User: The target is an acyl carrier protein from unclassified Roseateles.

Target sequence: MSTTTTEISQTLKTCLSGLAQGGAEVDLVNEDTNLFDVGIDSMNMTELVLRIEERFGLMLMPEELSADLFTRYGRLVDFVQRKLTHE

Starting minibinder sequence: SLLHSAFAIELLVGKFIKMLVKAGAKAPFKSKRIAKATDEFIDFAKKNGIDLKNYSKKDMNKLVKFLQENPEVQQGLLDGDKEYRAANQ

This is the structural model for those sequences.
């Protein structure tokens, strides 16, 4: 059973919940959202990555990650999908 | 291999700090090289007044620069992160 883009996005929004400073609403995040514009920063990025690893059962090495993965939400969703299909 | 981007090094530092805080004073590394790198990282933070449980962005920038300037420490932290996560997956 494969995980759909919709299921991945829903889980990613759960991972994002509570990390945004200033109360940014996760429900407003769409594929074009730059996560740095909605309260994700270099300090809470580590927690986000760890939540992603836990929720999806992935191991994400620092060398696999770059800032541009978080400048467009759809890119992050696609990245997670690719990791899940190769594990 | 060493991380070359500040973004990737910052992520390594954040992950390593969270592991250290969770493990308390007992980092679970049997490798002497990894243990030494861990001690050097902790000593640097201590000498610079960095509270690993509550560090600022400026503190993080100092830690990143330290790893950029000390590749043997960075490699030890990389290896330690991989070992810890493999043991806890």
């Amino acid at each position: 059973m494969s995980t759909t883009t919709t299921e991945i996005s829903q889980t990613l929004k759960t991972c994002l919940s509570g990390l945004a400073q200033g109360g940014a609403e996760v429900d407003l995040v769409n594929e074009d959202t730059n996560l740095f514009d909605v309260g994700i920063d270099s300090m809470n990025m580590t927690e986000l990555v760890l939540r992603i690893e836990e929720r999806f059962g992935l191991m994400l090495m620092p060398e696999e990650l770059s800032a541009d993965l978080f400048t467009r939400y759809g890119r992050l969703v696609d990245f997670v999908q690719r990791k899940l299909t190769h594990e | 291999s060493l991380l070359h981007s500040a973004f990737a090094i910052e992520l390594l530092v954040g992950k390593f700090i969270k592991m250290l805080v969770k493990a308390g004073a007992k980092a679970p590394f049997k490798s002497k090289r990894i243990a030494k790198a861990t001690d050097e990282f902790i000593d640097f933070a201590k000498k610079n007044g960095i509270d690993l449980k509550n560090y600022s962005k400026k503190d993080m920038n100092k830690l990143v620069k330290f790893l950029q300037e000390n590749p043997e420490v960075q490699q030890g932290l990389l290896d330690g992160d991989k070992e810890y996560r493999a043991a806890n997956q």

Every structure and effect described here is a computer prediction, not a measurement.

What happens when the binder's Ala8 is changed to Gln?

Reply: The substitution is computed to be favorable. Ala8, on the binder's first helix, only grazes the target's Pro62, whereas Gln8 hydrogen-bonds to the backbone of Pro62, Glu63 and Leu65. Its amide probably supplies polar partners that a methyl group cannot. This design becomes the running best.

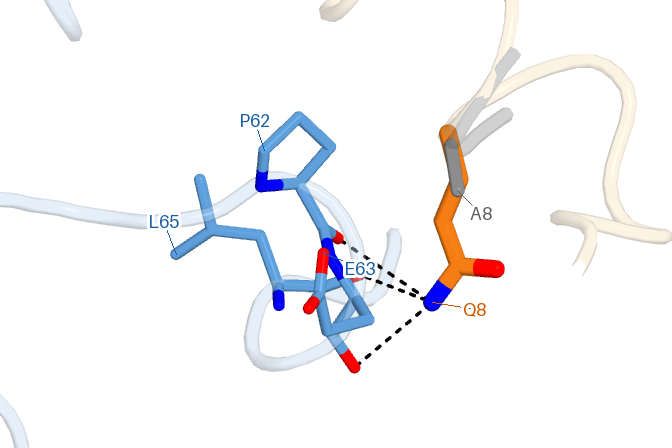
Ala8 to Gln, with the old side chain in gray, the new one in orange, and the target's Pro62, Glu63 and Leu65 in blue. These views use one predicted model apiece and draw its polar contacts as dashes; the text counts only contacts that most of the models share.

User: What about Lys18 to Arg, further along that helix?

Reply: This is computed to be neutral, so Lys18 stays. Both long, positively charged side chains form a salt bridge with the target's Glu47 and rest against its Leu50.

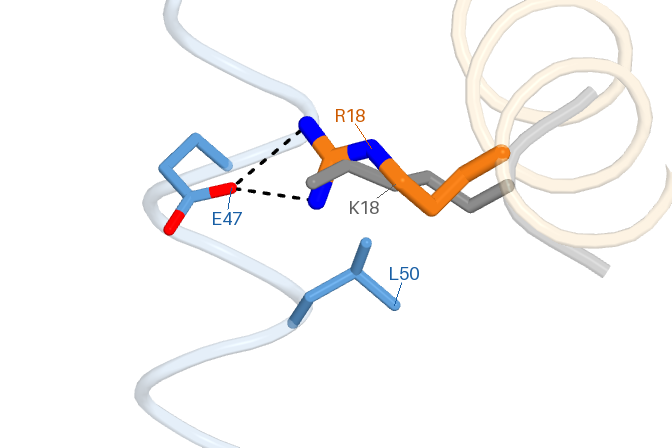
Lys18 to Arg, beside the target's Glu47 and Leu50.

User: Suppose Phe7 to Met, Leu11 to Lys and Lys57 to Pro are made together.

Reply: The combination is computed to be strongly unfavorable and is discarded. In the running best, Phe7 lies against the target's Met45, Ser66, Ala67 and Phe70, Leu11 against Met45 and Leu65, and Lys57 against Met43. The variant has no reliable docked position. Losing a ring, putting charge on a hydrophobic patch or placing proline in a helix could each be responsible.

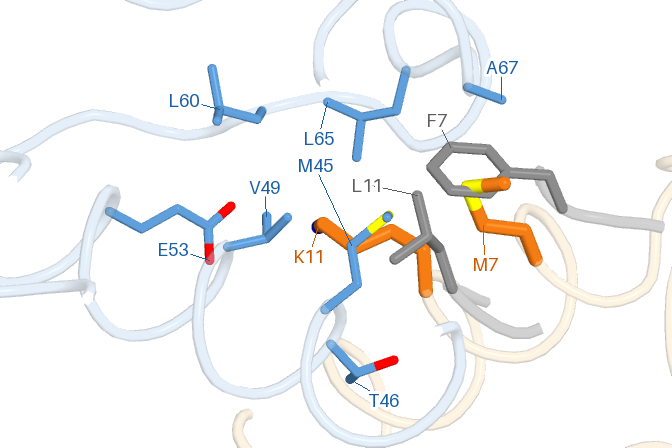
Phe7 to Met and Leu11 to Lys, with target residues including Met45, Leu65 and Ala67.

User: How does a round with Phe7 to Gln, Glu10 to Thr and Met60 to Glu fare?

Reply: It is computed to be unfavorable and is dropped. Of Phe7's partners on the target, Gln7 retains only Ala67. Thr10, like Glu10, just brushes the target's Ser42. Glu60 improves on Met60's faint touch by packing against the target's Met43 and hydrogen-bonding to Ser42, but the binder's Gln8 loses its bond to Leu65. The missing ring is a plausible cause, though this round cannot isolate it.

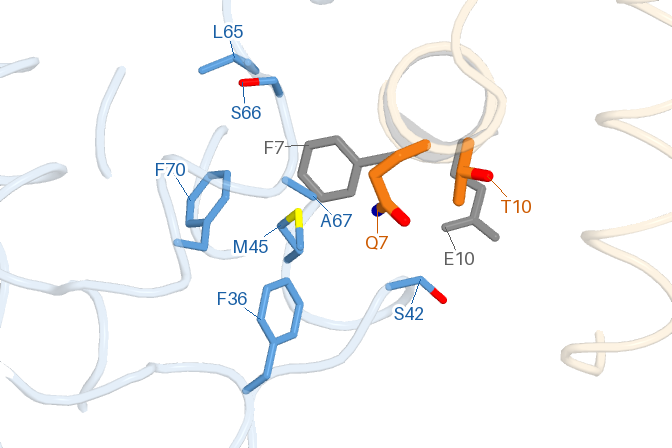
Phe7 to Gln and Glu10 to Thr, with target residues including Ser42, Met45, Ala67 and Phe70.

User: What does Lys18 to Leu do?

Reply: Leucine here is computed to be unfavorable, and Lys18 remains. The salt bridge to the target's Glu47 disappears, and Leu18 hardly reaches Thr46 or Leu50. This spot beside an acidic residue may prefer a polar side chain that can still lie against Leu50.

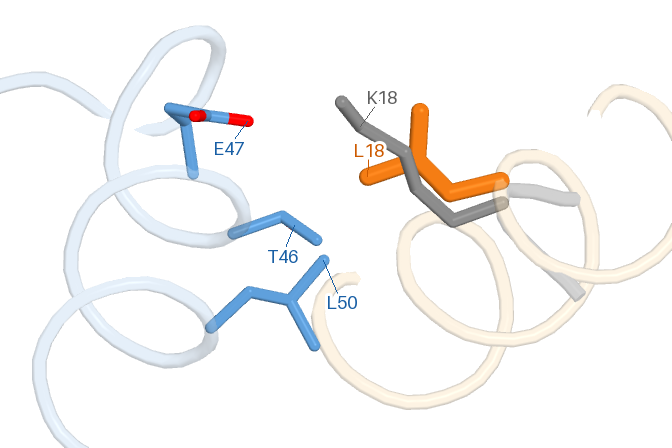
Lys18 to Leu, near the target's Thr46, Glu47 and Leu50.

User: And Lys57 to Tyr, on the binder's third helix?

Reply: That is computed to be highly unfavorable, so it is not kept. Lys57 packs against the target's Met43, while with Tyr57 the model cannot place the binder with confidence. A bulky ring may be a poor stand-in for a flexible, positively charged chain.

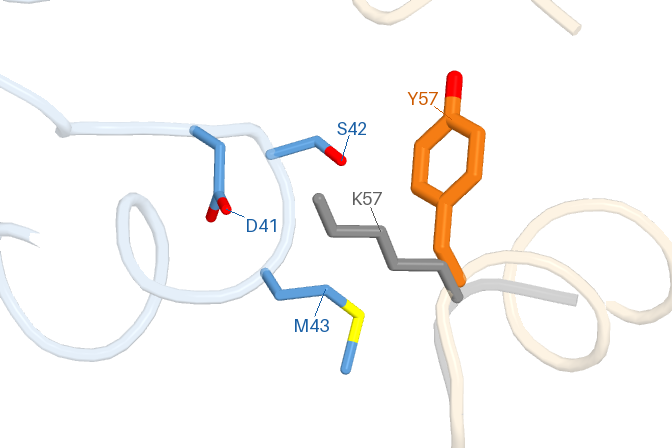
Lys57 to Tyr, laid onto the earlier design's pose, by the target's Asp41, Ser42 and Met43.

User: What if the substitution is Lys57 to Glu?

Reply: It too is computed to be strongly unfavorable, and Lys57 stays. Again no dependable pose emerges. The lysine's contact with the target's Met43 does not explain so large an effect by itself. Every replacement tried removes a positive charge near the target's Asp41, so electrostatics may contribute.

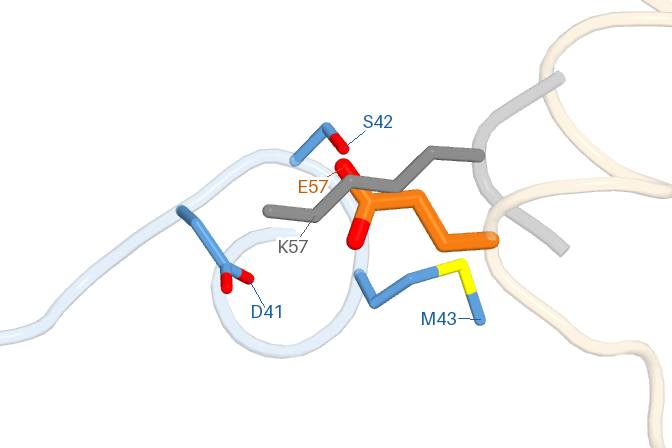
Lys57 to Glu, with the target's Asp41, Ser42 and Met43.

User: What comes of combining Gln8 to Trp, Glu10 to His and Leu78 to Arg?

Reply: Together they are computed to be very unfavorable and are set aside. The binding arrangement becomes uncertain, leaving no new contacts to read. Glu10 only skims the target's Ser42 and Thr46, and Leu78 its Glu63, so suspicion falls on losing Gln8's hydrogen bonds to the target backbone, although the effects cannot be separated.

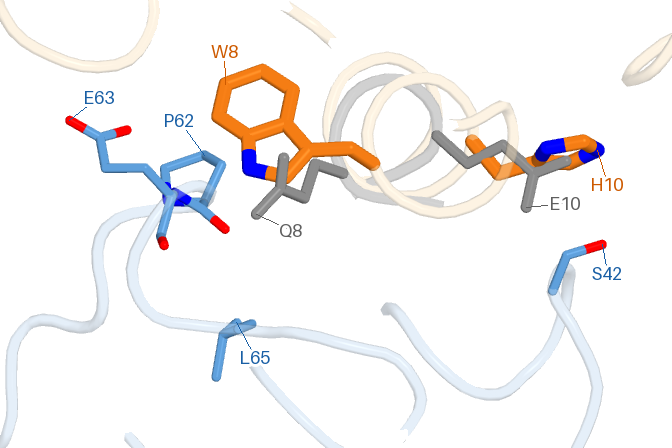
Gln8 to Trp and Glu10 to His, near the target's Ser42, Pro62, Glu63 and Leu65.

User: How about Leu3 to Phe, in the loop at the binder's N-terminus?

Reply: The effect is computed to be unfavorable, so Leu3 is retained. Either side chain sits against the target's Pro62 and Glu63, but with Phe3 the binder's Leu11 loses contact with the target's Met45. The larger ring may nudge the first helix out of place.

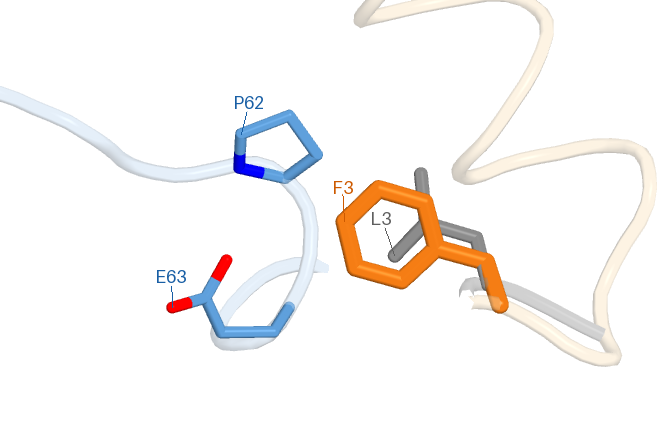
Leu3 to Phe, against the target's Pro62 and Glu63.

User: What is the result of Phe7 to Leu?

Reply: This swap is computed to be unfavorable, and Phe7 stays. Leu7 keeps the target's Met45 and Ala67 and picks up Ser42, but no longer reaches Ser66 or Phe70. Hydrophobicity alone seems insufficient, and the broad aromatic ring probably covers this patch better.

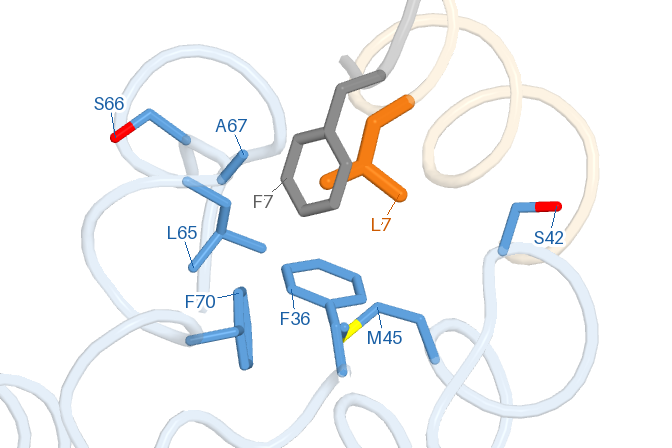
Phe7 to Leu, among target residues including Ser42, Met45, Ser66, Ala67 and Phe70.

User: And Gln8 to Met?

Reply: Methionine is computed to be strongly unfavorable and is rejected. It resembles glutamine in size but lacks the amide that bonds to the target backbone at Pro62, Glu63 and Leu65, and no convincing pose remains. Since the small starting alanine docks, the likely problem is bulk that leaves those backbone groups without partners.

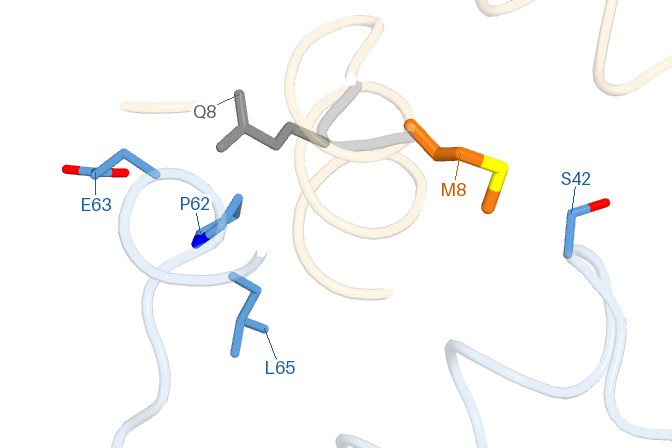
Gln8 to Met, laid onto the earlier design's pose, with the target's Ser42, Pro62, Glu63 and Leu65.

User: What happens with Leu78 to Val, on the binder's fourth helix?

Reply: It is computed to make little difference, so Leu78 is left in place. Leucine has only a glancing contact with the target's Glu63, and the shorter valine has no consistent contact, so there seems little to lose.

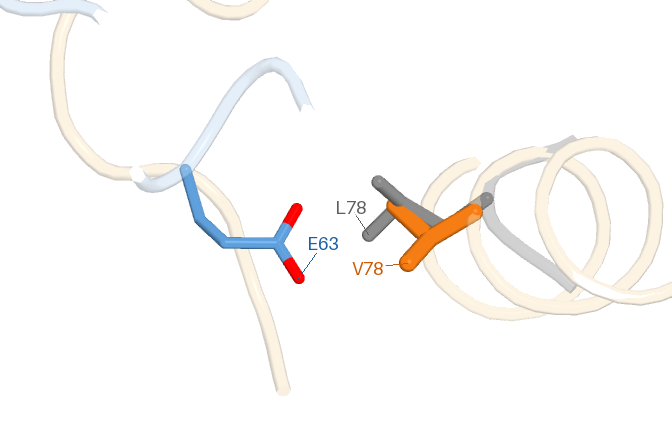
Leu78 to Val, near the target's Glu63.

User: How does Leu11 to Ile compare?

Reply: The two are computed to be about equal, and Leu11 stays. Ile11 gives up the target's Leu65 but still packs against Met45, which suggests that this hydrophobic site tolerates some change in branching.

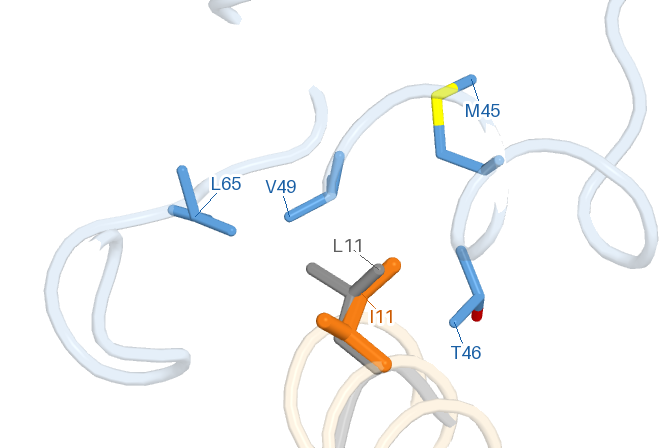
Leu11 to Ile, with the target's Met45, Thr46, Val49 and Leu65.

User: What about Lys18 to His, Met60 to His and Asp81 to Leu in one round?

Reply: This set is computed to be strongly favorable, and the new running best carries all three. His18 keeps the target's Leu50 without the Glu47 salt bridge, so that bridge is dispensable here. His60 settles against the target's Met43, and Leu81 against Met61 and Pro62, where their predecessors scarcely make contact. Elsewhere, the binder's Phe7 gains the target's Phe36, Glu10 gains Ser42, and Leu78 gains Pro62. Replacing an acid with leucine beside nonpolar residues makes chemical sense, but no single substitution can be given the credit.

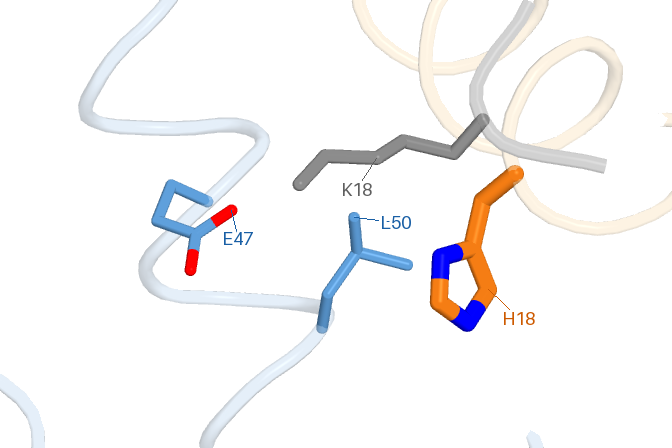
Lys18 to His, beside the target's Glu47 and Leu50.

User: What does Lys15 to Leu do on that background?

Reply: It is computed to be favorable and joins the running best. Lys15 forms a salt bridge with the target's Glu53, hydrogen-bonds to the backbone of Leu60 and touches Pro62. Leu15 instead packs against Thr46, Leu50 and Pro62. Meanwhile the binder's Arg85 leaves the target's Met61 and Glu64 and takes over the bonds to Glu53 and Leu60. The gain probably comes from adding hydrophobic packing while those polar groups still have a partner.

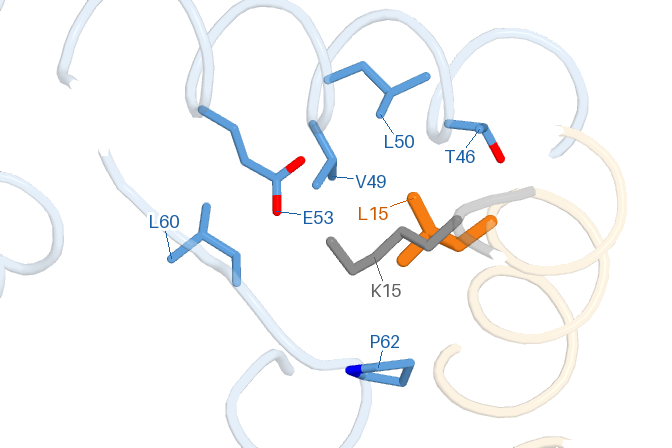
Lys15 to Leu, with target residues including Thr46, Leu50, Glu53, Leu60 and Pro62.

User: Suppose Phe7 to Leu is combined with Gln8 to Phe and Leu11 to Glu.

Reply: That is computed to be very unfavorable, and none is kept. Leu7 loses the target's Phe36 and Leu65. Phe8 rests on Pro62 and Glu63 without glutamine's hydrogen bonds. Glu11 hydrogen-bonds to Thr46 but loses Val49 and brings charge against Met45 and Leu65. The binder's Leu3 also leaves the target's Pro62 and Glu63, and Leu81 leaves Met61, which Arg85 regains. Leu7 is unfavorable alone in an earlier round, but each substitution's share here is unknown.

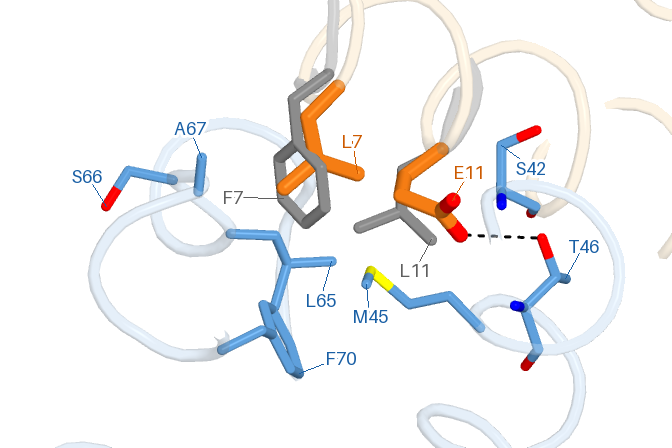
Phe7 to Leu and Leu11 to Glu, with target residues including Met45, Thr46, Leu65 and Phe70.

User: What about Leu78 to Phe?

Reply: The larger residue is computed to be unfavorable, so Leu78 remains. Phe78 adds the target's Glu63 to leucine's contact with Pro62, but the binder's Leu3 loses both, and Lys82 loses its salt bridge to Glu63. The ring seems to crowd out its neighbors.

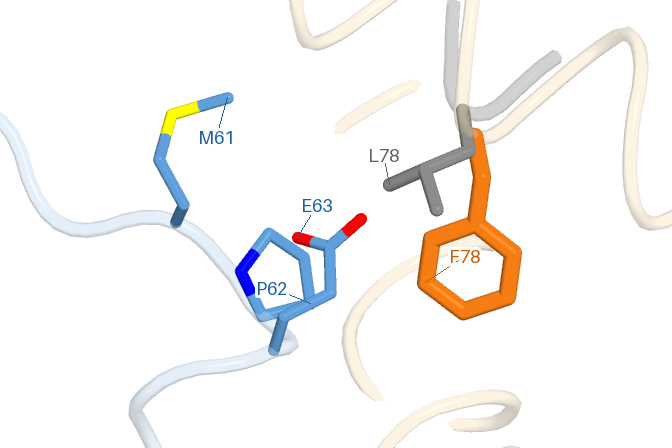
Leu78 to Phe, by the target's Met61, Pro62 and Glu63.

User: And Ser56 to Thr, in the loop before the third helix?

Reply: This is computed to be roughly neutral, and Ser56 stays. Both residues only brush the target's Met43. The binder's Leu11 shifts from the target's Val49 to Pro62, with no evident cost.

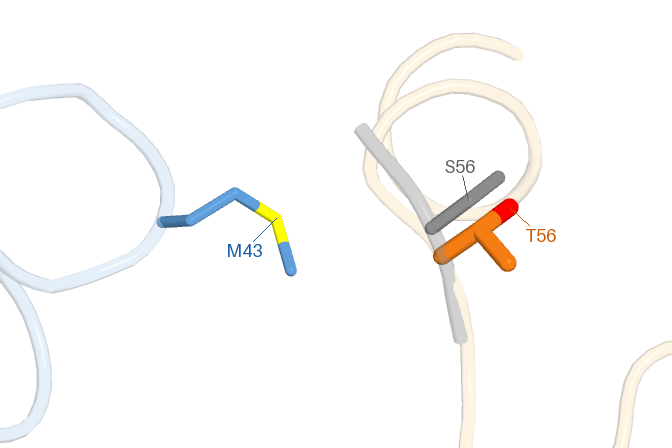
Ser56 to Thr, near the target's Met43.

User: What happens with Leu15 to Ala?

Reply: Alanine is computed to be strongly unfavorable, so Leu15 is kept. Where leucine packs against the target's Thr46, Leu50 and Pro62, Ala15 only just reaches Thr46. The binder's Leu11 again trades the target's Val49 for Pro62, but that shift also appears in the neutral Thr56 round, so the space left by leucine is the likelier cause.

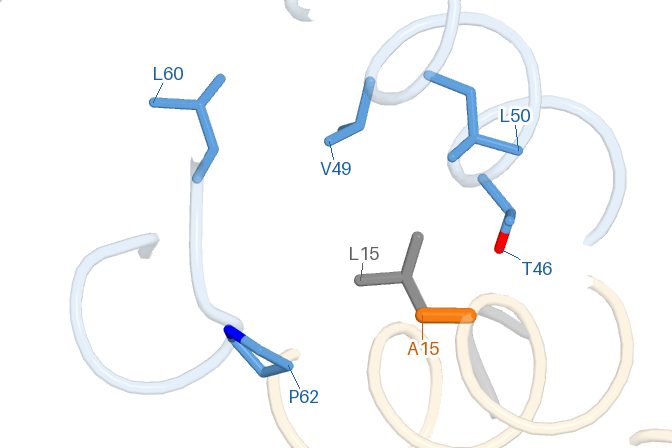
Leu15 to Ala, with the target's Thr46, Val49, Leu50, Leu60 and Pro62.

User: Which design is best overall?

Reply: It is the one carrying Ala8 to Gln, Lys15 to Leu, Lys18 to His, Met60 to His and Asp81 to Leu. Together these are computed to be strongly favorable relative to the start, with a confidently predicted interface.

Final sequence: SLLHSAFQIELLVGLFIHMLVKAGAKAPFKSKRIAKATDEFIDFAKKNGIDLKNYSKKDHNKLVKFLQENPEVQQGLLDGLKEYRAANQ

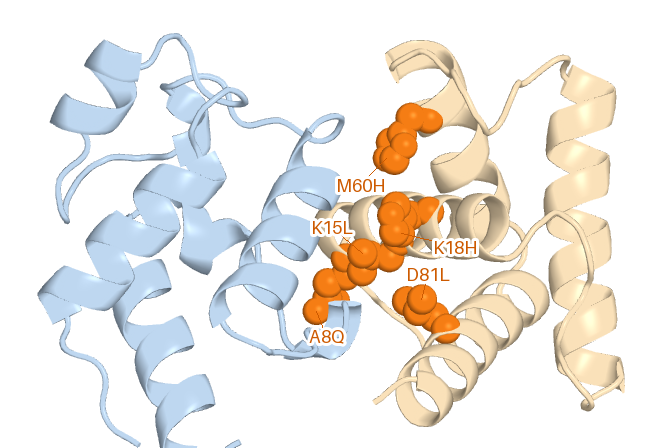
The whole final complex, with the target in pale blue, the binder in pale orange, and side chains that differ from the start as orange spheres.

User: What does this target want from a binder?

Reply: The predictions favor a first helix that lays hydrophobic side chains along the target. That means an aromatic ring at binder position 7 for the patch around Phe36, Met45 and Phe70, leucine or isoleucine at 11 against Met45, and leucine at 15 against Thr46, Leu50 and Pro62. Beside them, position 8 does best with an amide that hydrogen-bonds to the target backbone.

Around that core, they favor keeping the binder's Lys57 by the target's Ser42 and Met43, and a polar residue at 18 that reaches Leu50. In the best design, the binder's Lys82 and Arg85 pair with the target's Glu63 and Glu53, though neither is substituted. Binder residues His18, His60 and Leu81 are supported only as a group.

The predictions argue against shrinking binder positions 7 or 15, putting large nonpolar side chains at 8, or placing phenylalanine at 3 or 78. Charge at 11 also looks risky, although it is tested only alongside other substitutions.